Scientist: How does a small protein hold a surface that mixes greasy side chains, an exposed strand edge and acidic patches? That is the problem posed by this type III secretion system chaperone from Alcaligenaceae.

The target sequence is: MDAYSLIELFGKESCINLSLGESGTVDLVFENGVTLTLEHDDPQDLLHCYVVLGRIPVEDGRRLTVYGDLLEANLFGHETDGATLGVDKHTGEVLLSWRLELLDANVSLLRNIVQKMVNVAVVWREYLGTVDRGDVKAPKISTKKEAPAGRAVPQGYDERPHGGSMRA

The starting minibinder is: QSLNLKPLGYNDIVIINAMGTEEAEDGSLPVRVYRPNDPSDGEVYILSAEEAEALGLSRRGKLARRKLREAEEAQ

Co-folded model of the target and the binder:
């Protein structure tokens, strides 16, 4: 599906006349403060979905720790729910991104990607926003892959999902 | 003329399209704001540079901007 048609159909689900701008972009701002950008890459026939999560720490030791945490989170997509974490060295920014191939794209797929990325982005933004204080652990979201944790699991309560009721 | 762009949950999206070209010289950004289940044509706001930054909109076009930087560095 072409990018412009996909974006228009995506907007129709919410009764919105959504379109890409002249730069081939549109920004979605969510209640939780996440801003997700959709950007058309015409030469590659991709729609890039991305969120700026924060900045890499300035202090070398913390920066090294964060690089390790980002790399580990990308392994098998465990802590990104299938999205990709990356660093823009030019700006020092950490991004969460998804490369959506337009050939295989539909509105349901785009909606699912957007929902996953917004949820993941909240957790990683909090981590990055506080890591300079030196007392923050990397997020753990991988339990969703093994068993349904339920959407009502409290964040401050989630260090042990359901007392080991689901171990795969 | 207060801006009412309170973030909503992942099922309540405030959709923003920048109008026309990039930010003005002073960093201000005209945007059109839509809300789910509001059939209006969207409201137009002029965001200050600070407002645009707070909403993450000063970072839009990152792929295109990155490609331009890489092309300039290769010359």
């Amino acid at each position: 599906m072409d990018a412009y048609s996909l974006i228009e159909l995506f907007g129709k689900e919410s009764c919105i006349n959504l379109s890409l701008g002249e730069s081939g972009t549109v920004d979605l701002v969510f209640e939780n403060g996440v801003t997700l950008t959709l950007e058309h890459d015409d030469p590659q026939d991709l729609l890039h979905c991305y969120v700026v999560l924060g900045r890499i720490p300035v202090e070398d030791g913390r920066r090294l720790t964060v690089y390790g945490d980002l790399l580990e989170a990308n392994l098998f997509g465990h802590e990104t729910d299938g999205a990709t974490l990356g660093v823009d060295k030019h700006t020092g920014e950490v991004l969460l991104s998804w490369r959506l191939e337009l050939l295989d794209a539909n509105v349901s797929l785009l909606r699912n990607i957007v929902q996953k990325m917004v949820n993941v982005a909240v957790v990683w933004r909090e981590y990055l926003g506080t890591v300079d204080r030196g007392d923050v652990k990397a997020p753990k979201i991988s339990t969703k892959k093994e068993a349904p944790a339920g959407r009502a699991v409290p964040q401050g309560y989630d260090e042990r999902p359901h007392g080991g009721s689901m171990r795969a | 003329q207060s801006l009412n762009l309170k973030p909503l949950g992942y099922n309540d999206i405030v959709i923003i399209n920048a109008m026309g070209t990039e930010e003005a010289e002073d960093g201000s950004l005209p945007v059109r704001v839509y809300r789910p289940n509001d059939p209006s044509d969207g409201e137009v706001y002029i965001l200050s540079a600070e407002e645009a930054e707070a909403l993450g909109l000063s970072r839009r076009g990152k792929l295109a901007r990155r490609k331009l930087r890489e092309a300039e560095e290769a010359q």

Colleague: It has to bury nonpolar groups while replacing the hydrogen bonds that polar groups make with water. The structures and binding effects here all come from computation, not measurement. Each candidate mutates the working design, meaning the best binder so far.

Scientist: What do L8I and L63D do?

Colleague: They are predicted to weaken binding. The binder's loop residue L8 only grazes target F30, but L63, in its second helix, rests against target E39, D41 and H48. Aspartate there would plausibly repel those acids, though this candidate has no reliable pose to confirm it.

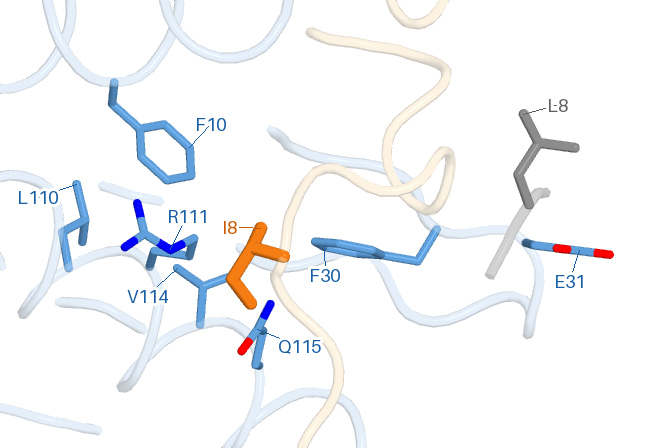
L8I overlaid on the earlier pose near target F10, F30 and E31, with the old side chain gray, the new one orange and target residues blue. These views use one predicted model apiece and draw its polar contacts as dashes; the description keeps to bonds found in a majority of the models.

Scientist: And R35L with G61K?

Colleague: Predicted binding is essentially unchanged, so neither is kept. Either residue at binder loop position 35 just brushes target I16. Lysine at 61 retains the backbone hydrogen bond to target Y50 and reaches target S23 and T25, without evident benefit.

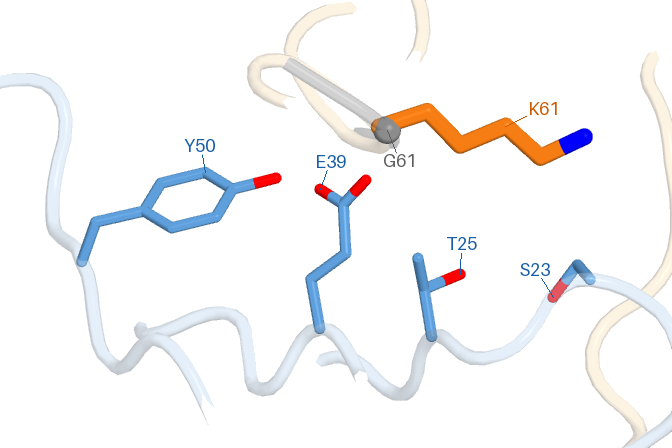
G61K beside target S23, T25, E39 and Y50.

Scientist: What about G20S and R59E?

Colleague: This pair is predicted to weaken binding, and its pose is uncertain. Binder G20 scarcely meets target E22, whereas loop residue R59 lies against target V52 and forms a salt bridge with E93. Reversing that charge may cause repulsion, but the serine could also contribute.

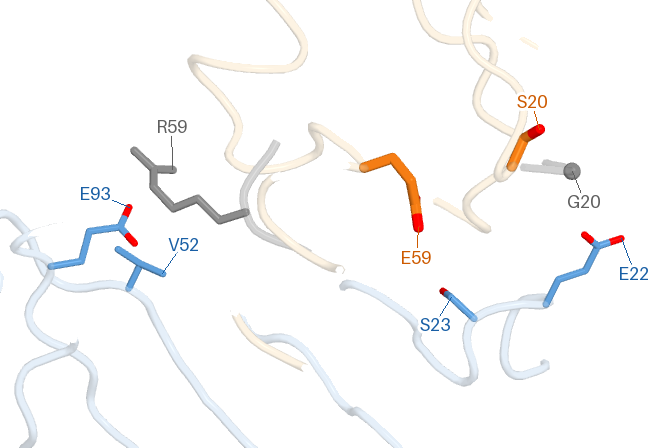
R59E and G20S overlaid on the earlier pose near target E22, S23, V52 and E93.

Scientist: How do I13M and K62R fare?

Colleague: They are predicted to strengthen binding greatly, and this becomes the working design. Methionine at loop position 13 keeps target L28 and F30 and also reaches F10, perhaps filling that hydrophobic patch better. Arginine at 62, in the second helix, preserves backbone hydrogen bonds to target E39 and Y50 and a salt bridge to E93, but leaves L95. The pose shifts too, and neither mutation can take sole credit.

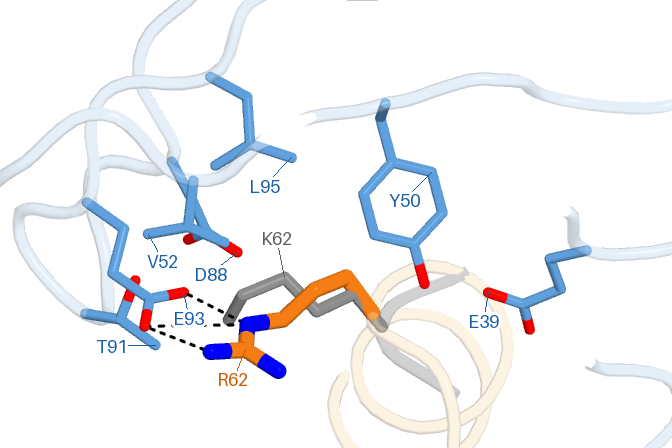
K62R among target E39, Y50, V52, E93 and L95.

Scientist: Suppose we add L8K, M13F and G61H.

Colleague: Binding is predicted to weaken sharply. Phenylalanine meets the same target residues as methionine. Lysine at 8 gives up faint contacts with target N32, Q115 and V118, while histidine at 61 only skims target E39 and Y50. The binder moves and its R59 loses a backbone hydrogen bond to target S23, but these changes hardly explain so large a drop.

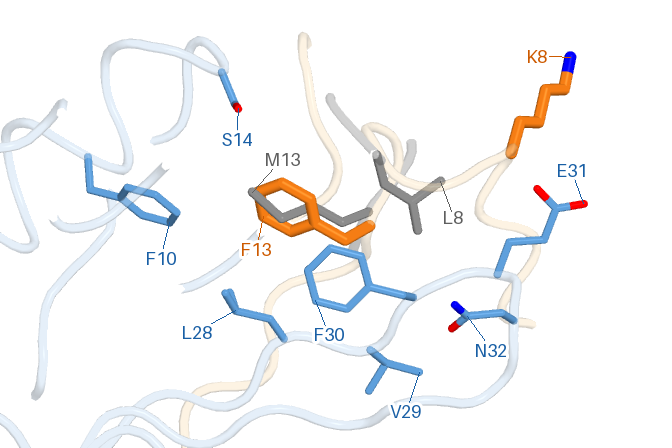
M13F and L8K near target F10, L28, F30 and N32.

Scientist: What happens with Q1F and E73W?

Colleague: They are predicted to weaken binding. Neither aromatic residue, at the binder's tip or in its second helix, finds a lasting partner, and E73's light touch on target H90 disappears. The pose shifts and binder N37 loses its backbone hydrogen bond with target S14, so the cost may be indirect.

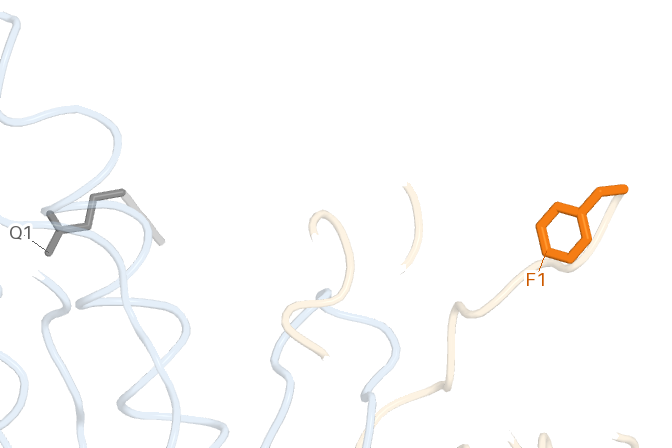
Q1F, with the old binder overlaid on the new pose and no target residue close enough to draw.

Scientist: And D41L with R69T?

Colleague: That combination is predicted to weaken binding. Threonine in the second helix still meets target H90 but cannot replace arginine's salt bridge to target D88, a plausible cause. The binder's loop residue 41 also loses a marginal contact with target N17, and the pose moves.

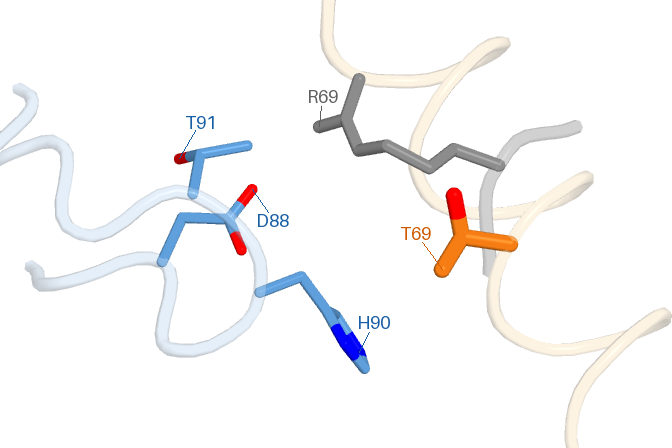
R69T beside target D88, H90 and T91.

Scientist: What of M13F, L57I and R59A?

Colleague: Together they are predicted to strengthen binding, and all enter the working design. These loop positions keep their target partners: F10, L28 and F30 for 13, D27 for 57, and S23 for the backbone of 59. A snugger fit in the shifted pose is possible, but the contacts don't identify a cause. Evidently phenylalanine at 13 can be accommodated, despite its earlier showing.

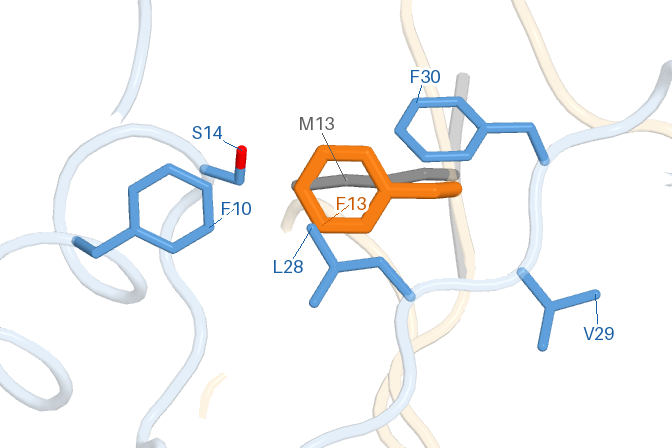
M13F among target F10, S14, L28, V29 and F30.

Scientist: How about Y34L and G61H?

Colleague: They are predicted to weaken binding severely. Y34, on the binder's second strand, leans on target I16, while leucine merely grazes target N17 and L18. Histidine at 61 makes only glancing contacts. In the altered pose, hydrogen bonds to target E22, S23 and E39 vanish, and binder E53 approaches the like-charged target E93. Both candidates with G61H suffer heavily, though neither isolates it.

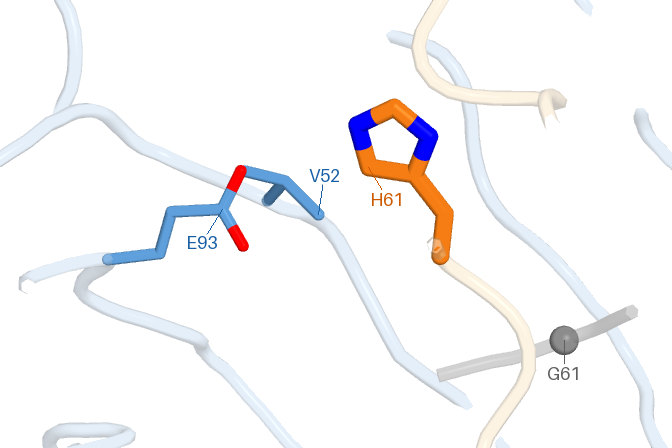
G61H near target V52 and E93, with the old binder overlaid on the new pose.

Scientist: What do G20N, P39L and L63Q give?

Colleague: A large predicted weakening, with no dependable pose. In the working design, the backbones of binder loop residues G20 and P39 hydrogen-bond to target E22 and N17. Replacing flexible glycine and rigid proline could reshape those loops, and glutamine may fit less well than leucine against target E39, D41 and H48.

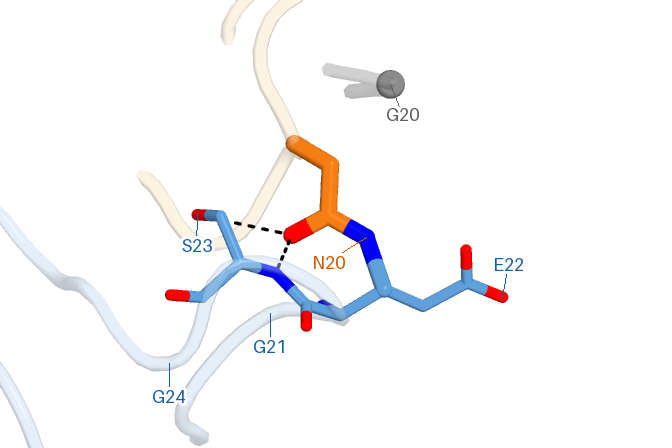
G20N near target G21, E22, S23 and G24.

Scientist: And A18E with G61E?

Colleague: These are predicted to weaken binding greatly. Glutamate at 18, on the first strand, gains a hydrogen bond to target S23. Glutamate at 61 pairs with target R55 but sits near target E93. The binder shifts, and its R62 loses the backbone hydrogen bonds to target E39 and Y50. New salt bridges apparently fail to compensate.

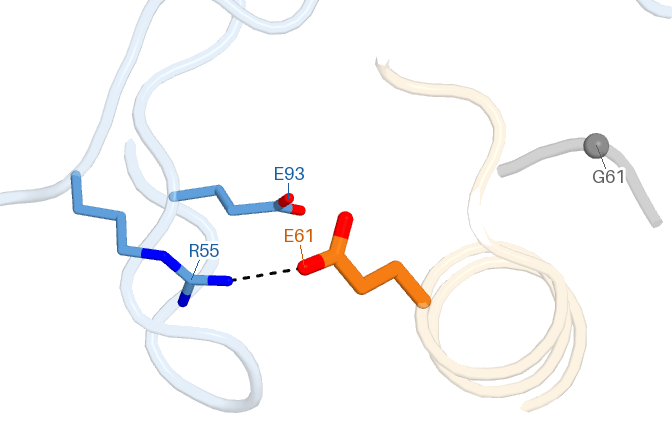
G61E near target R55 and E93, with the old binder overlaid on the new pose.

Scientist: What about L55Y and R62F?

Colleague: Binding is predicted to stay about level, so the working design stands. Position 55, in the first helix, keeps its backbone hydrogen bond to target T35. Phenylalanine at 62 gives up the salt bridge to target E93 but retains the backbone bonds and lies against target Y50, V52 and L95. That suggests the positive charge is dispensable.

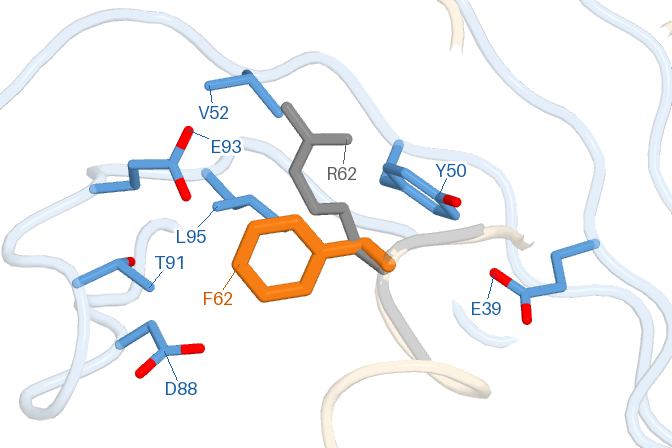
R62F among target E39, Y50, V52, D88, E93 and L95.

Scientist: How do I15A and R62Q compare?

Colleague: They are predicted to strengthen binding, and both are carried forward. Alanine on the first strand keeps target I16 but releases L18 and L28. Glutamine loses the salt bridge while holding the backbone bonds to target E39 and Y50. Meanwhile binder F13 gains target S14 and I16, and binder N17 hydrogen-bonds to the backbone of target T25. Smaller side chains may let other residues settle closer, although the mutations' effects can't be separated.

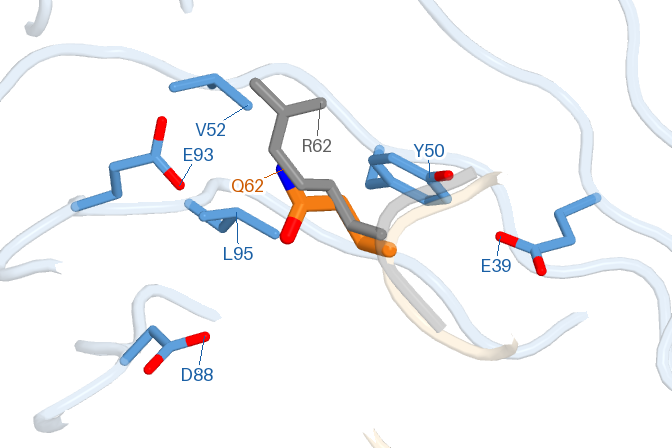
R62Q beside target E39, Y50, E93 and L95.

Scientist: What follows from F13L, I16N and L63P?

Colleague: Binding is predicted to weaken drastically, and no trustworthy pose emerges. Leucine offers less surface to the patch around target F10. Binder I16 pairs its backbone with target D27 and covers V29, a job less suited to polar asparagine. Proline lacks an amide hydrogen and could break position 63's backbone bond to target E39. Any of these might contribute.

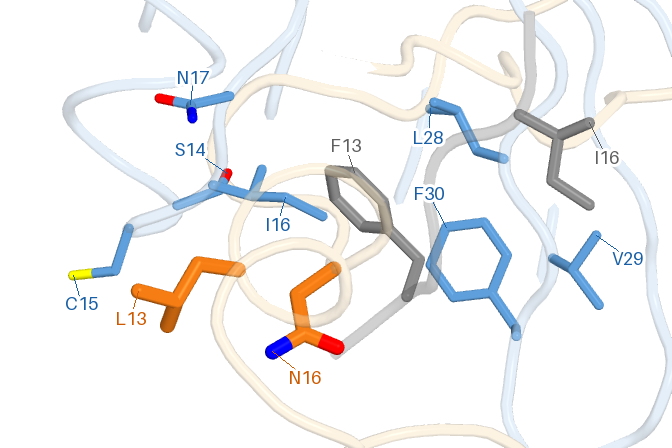
F13L and I16N overlaid on the earlier pose near target S14, I16, L28, V29 and F30.

Scientist: And I57K with R66H?

Colleague: The pair is predicted to weaken binding. Lysine stays against target D27 and adds a salt bridge to it, but histidine in the second helix loses arginine's bridge to target D88 and finds no stable partner. Binder N17 also loses its bond to target T25. The losses seem to outweigh the gains.

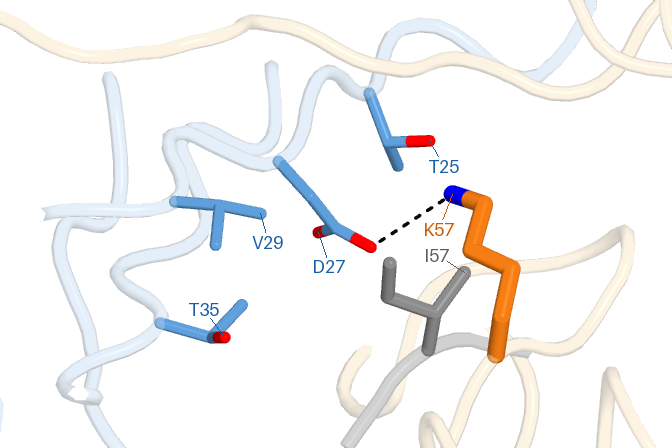
I57K near target T25, D27, V29 and T35.

Scientist: Which design comes out best overall?

Colleague: The one carrying I13F, I15A, L57I, R59A and K62Q relative to the start. It is predicted to bind far more strongly, with a confidently modelled interface.

Its sequence is: QSLNLKPLGYNDFVAINAMGTEEAEDGSLPVRVYRPNDPSDGEVYILSAEEAEALGISARGQLARRKLREAEEAQ

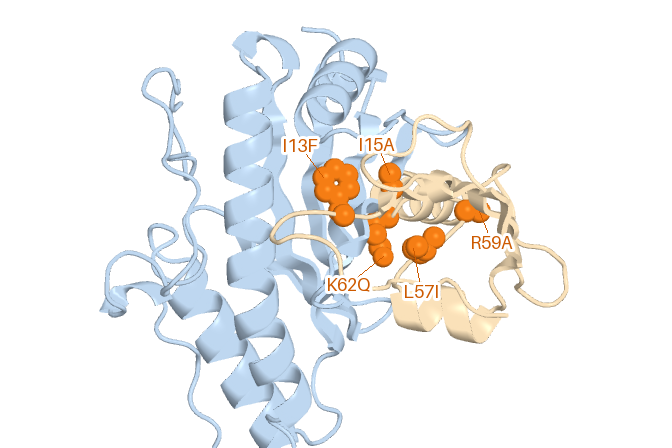
The whole final complex, with the target pale blue, the binder pale orange and side chains that differ from the start as orange spheres.

Scientist: So what does this target want from a binder?

Colleague: The predictions favor a large hydrophobic residue at binder position 13, against target F10, L28 and F30. Beside it, binder V14 and I16 pair their backbones with target V29 and D27, alanine suffices at 15, and binder Y34 covers target I16.

At the start of the second helix, they favor keeping the backbone of binder 62 to 64 bonded to target E39, and that of 62 to Y50. Position 62 accepts varied side chains, with glutamine in the best design, while 63 is best left as leucine. Positive charge appears more useful at binder R66 and R69, facing target D88, with K67 pairing with target D41.

They disfavor acids at binder 59, 61 or 63, histidine at 61, and proline or glutamine at 63, and they offer no support for aromatics near the chain ends. Since every candidate combines mutations, each of these preferences remains an inference.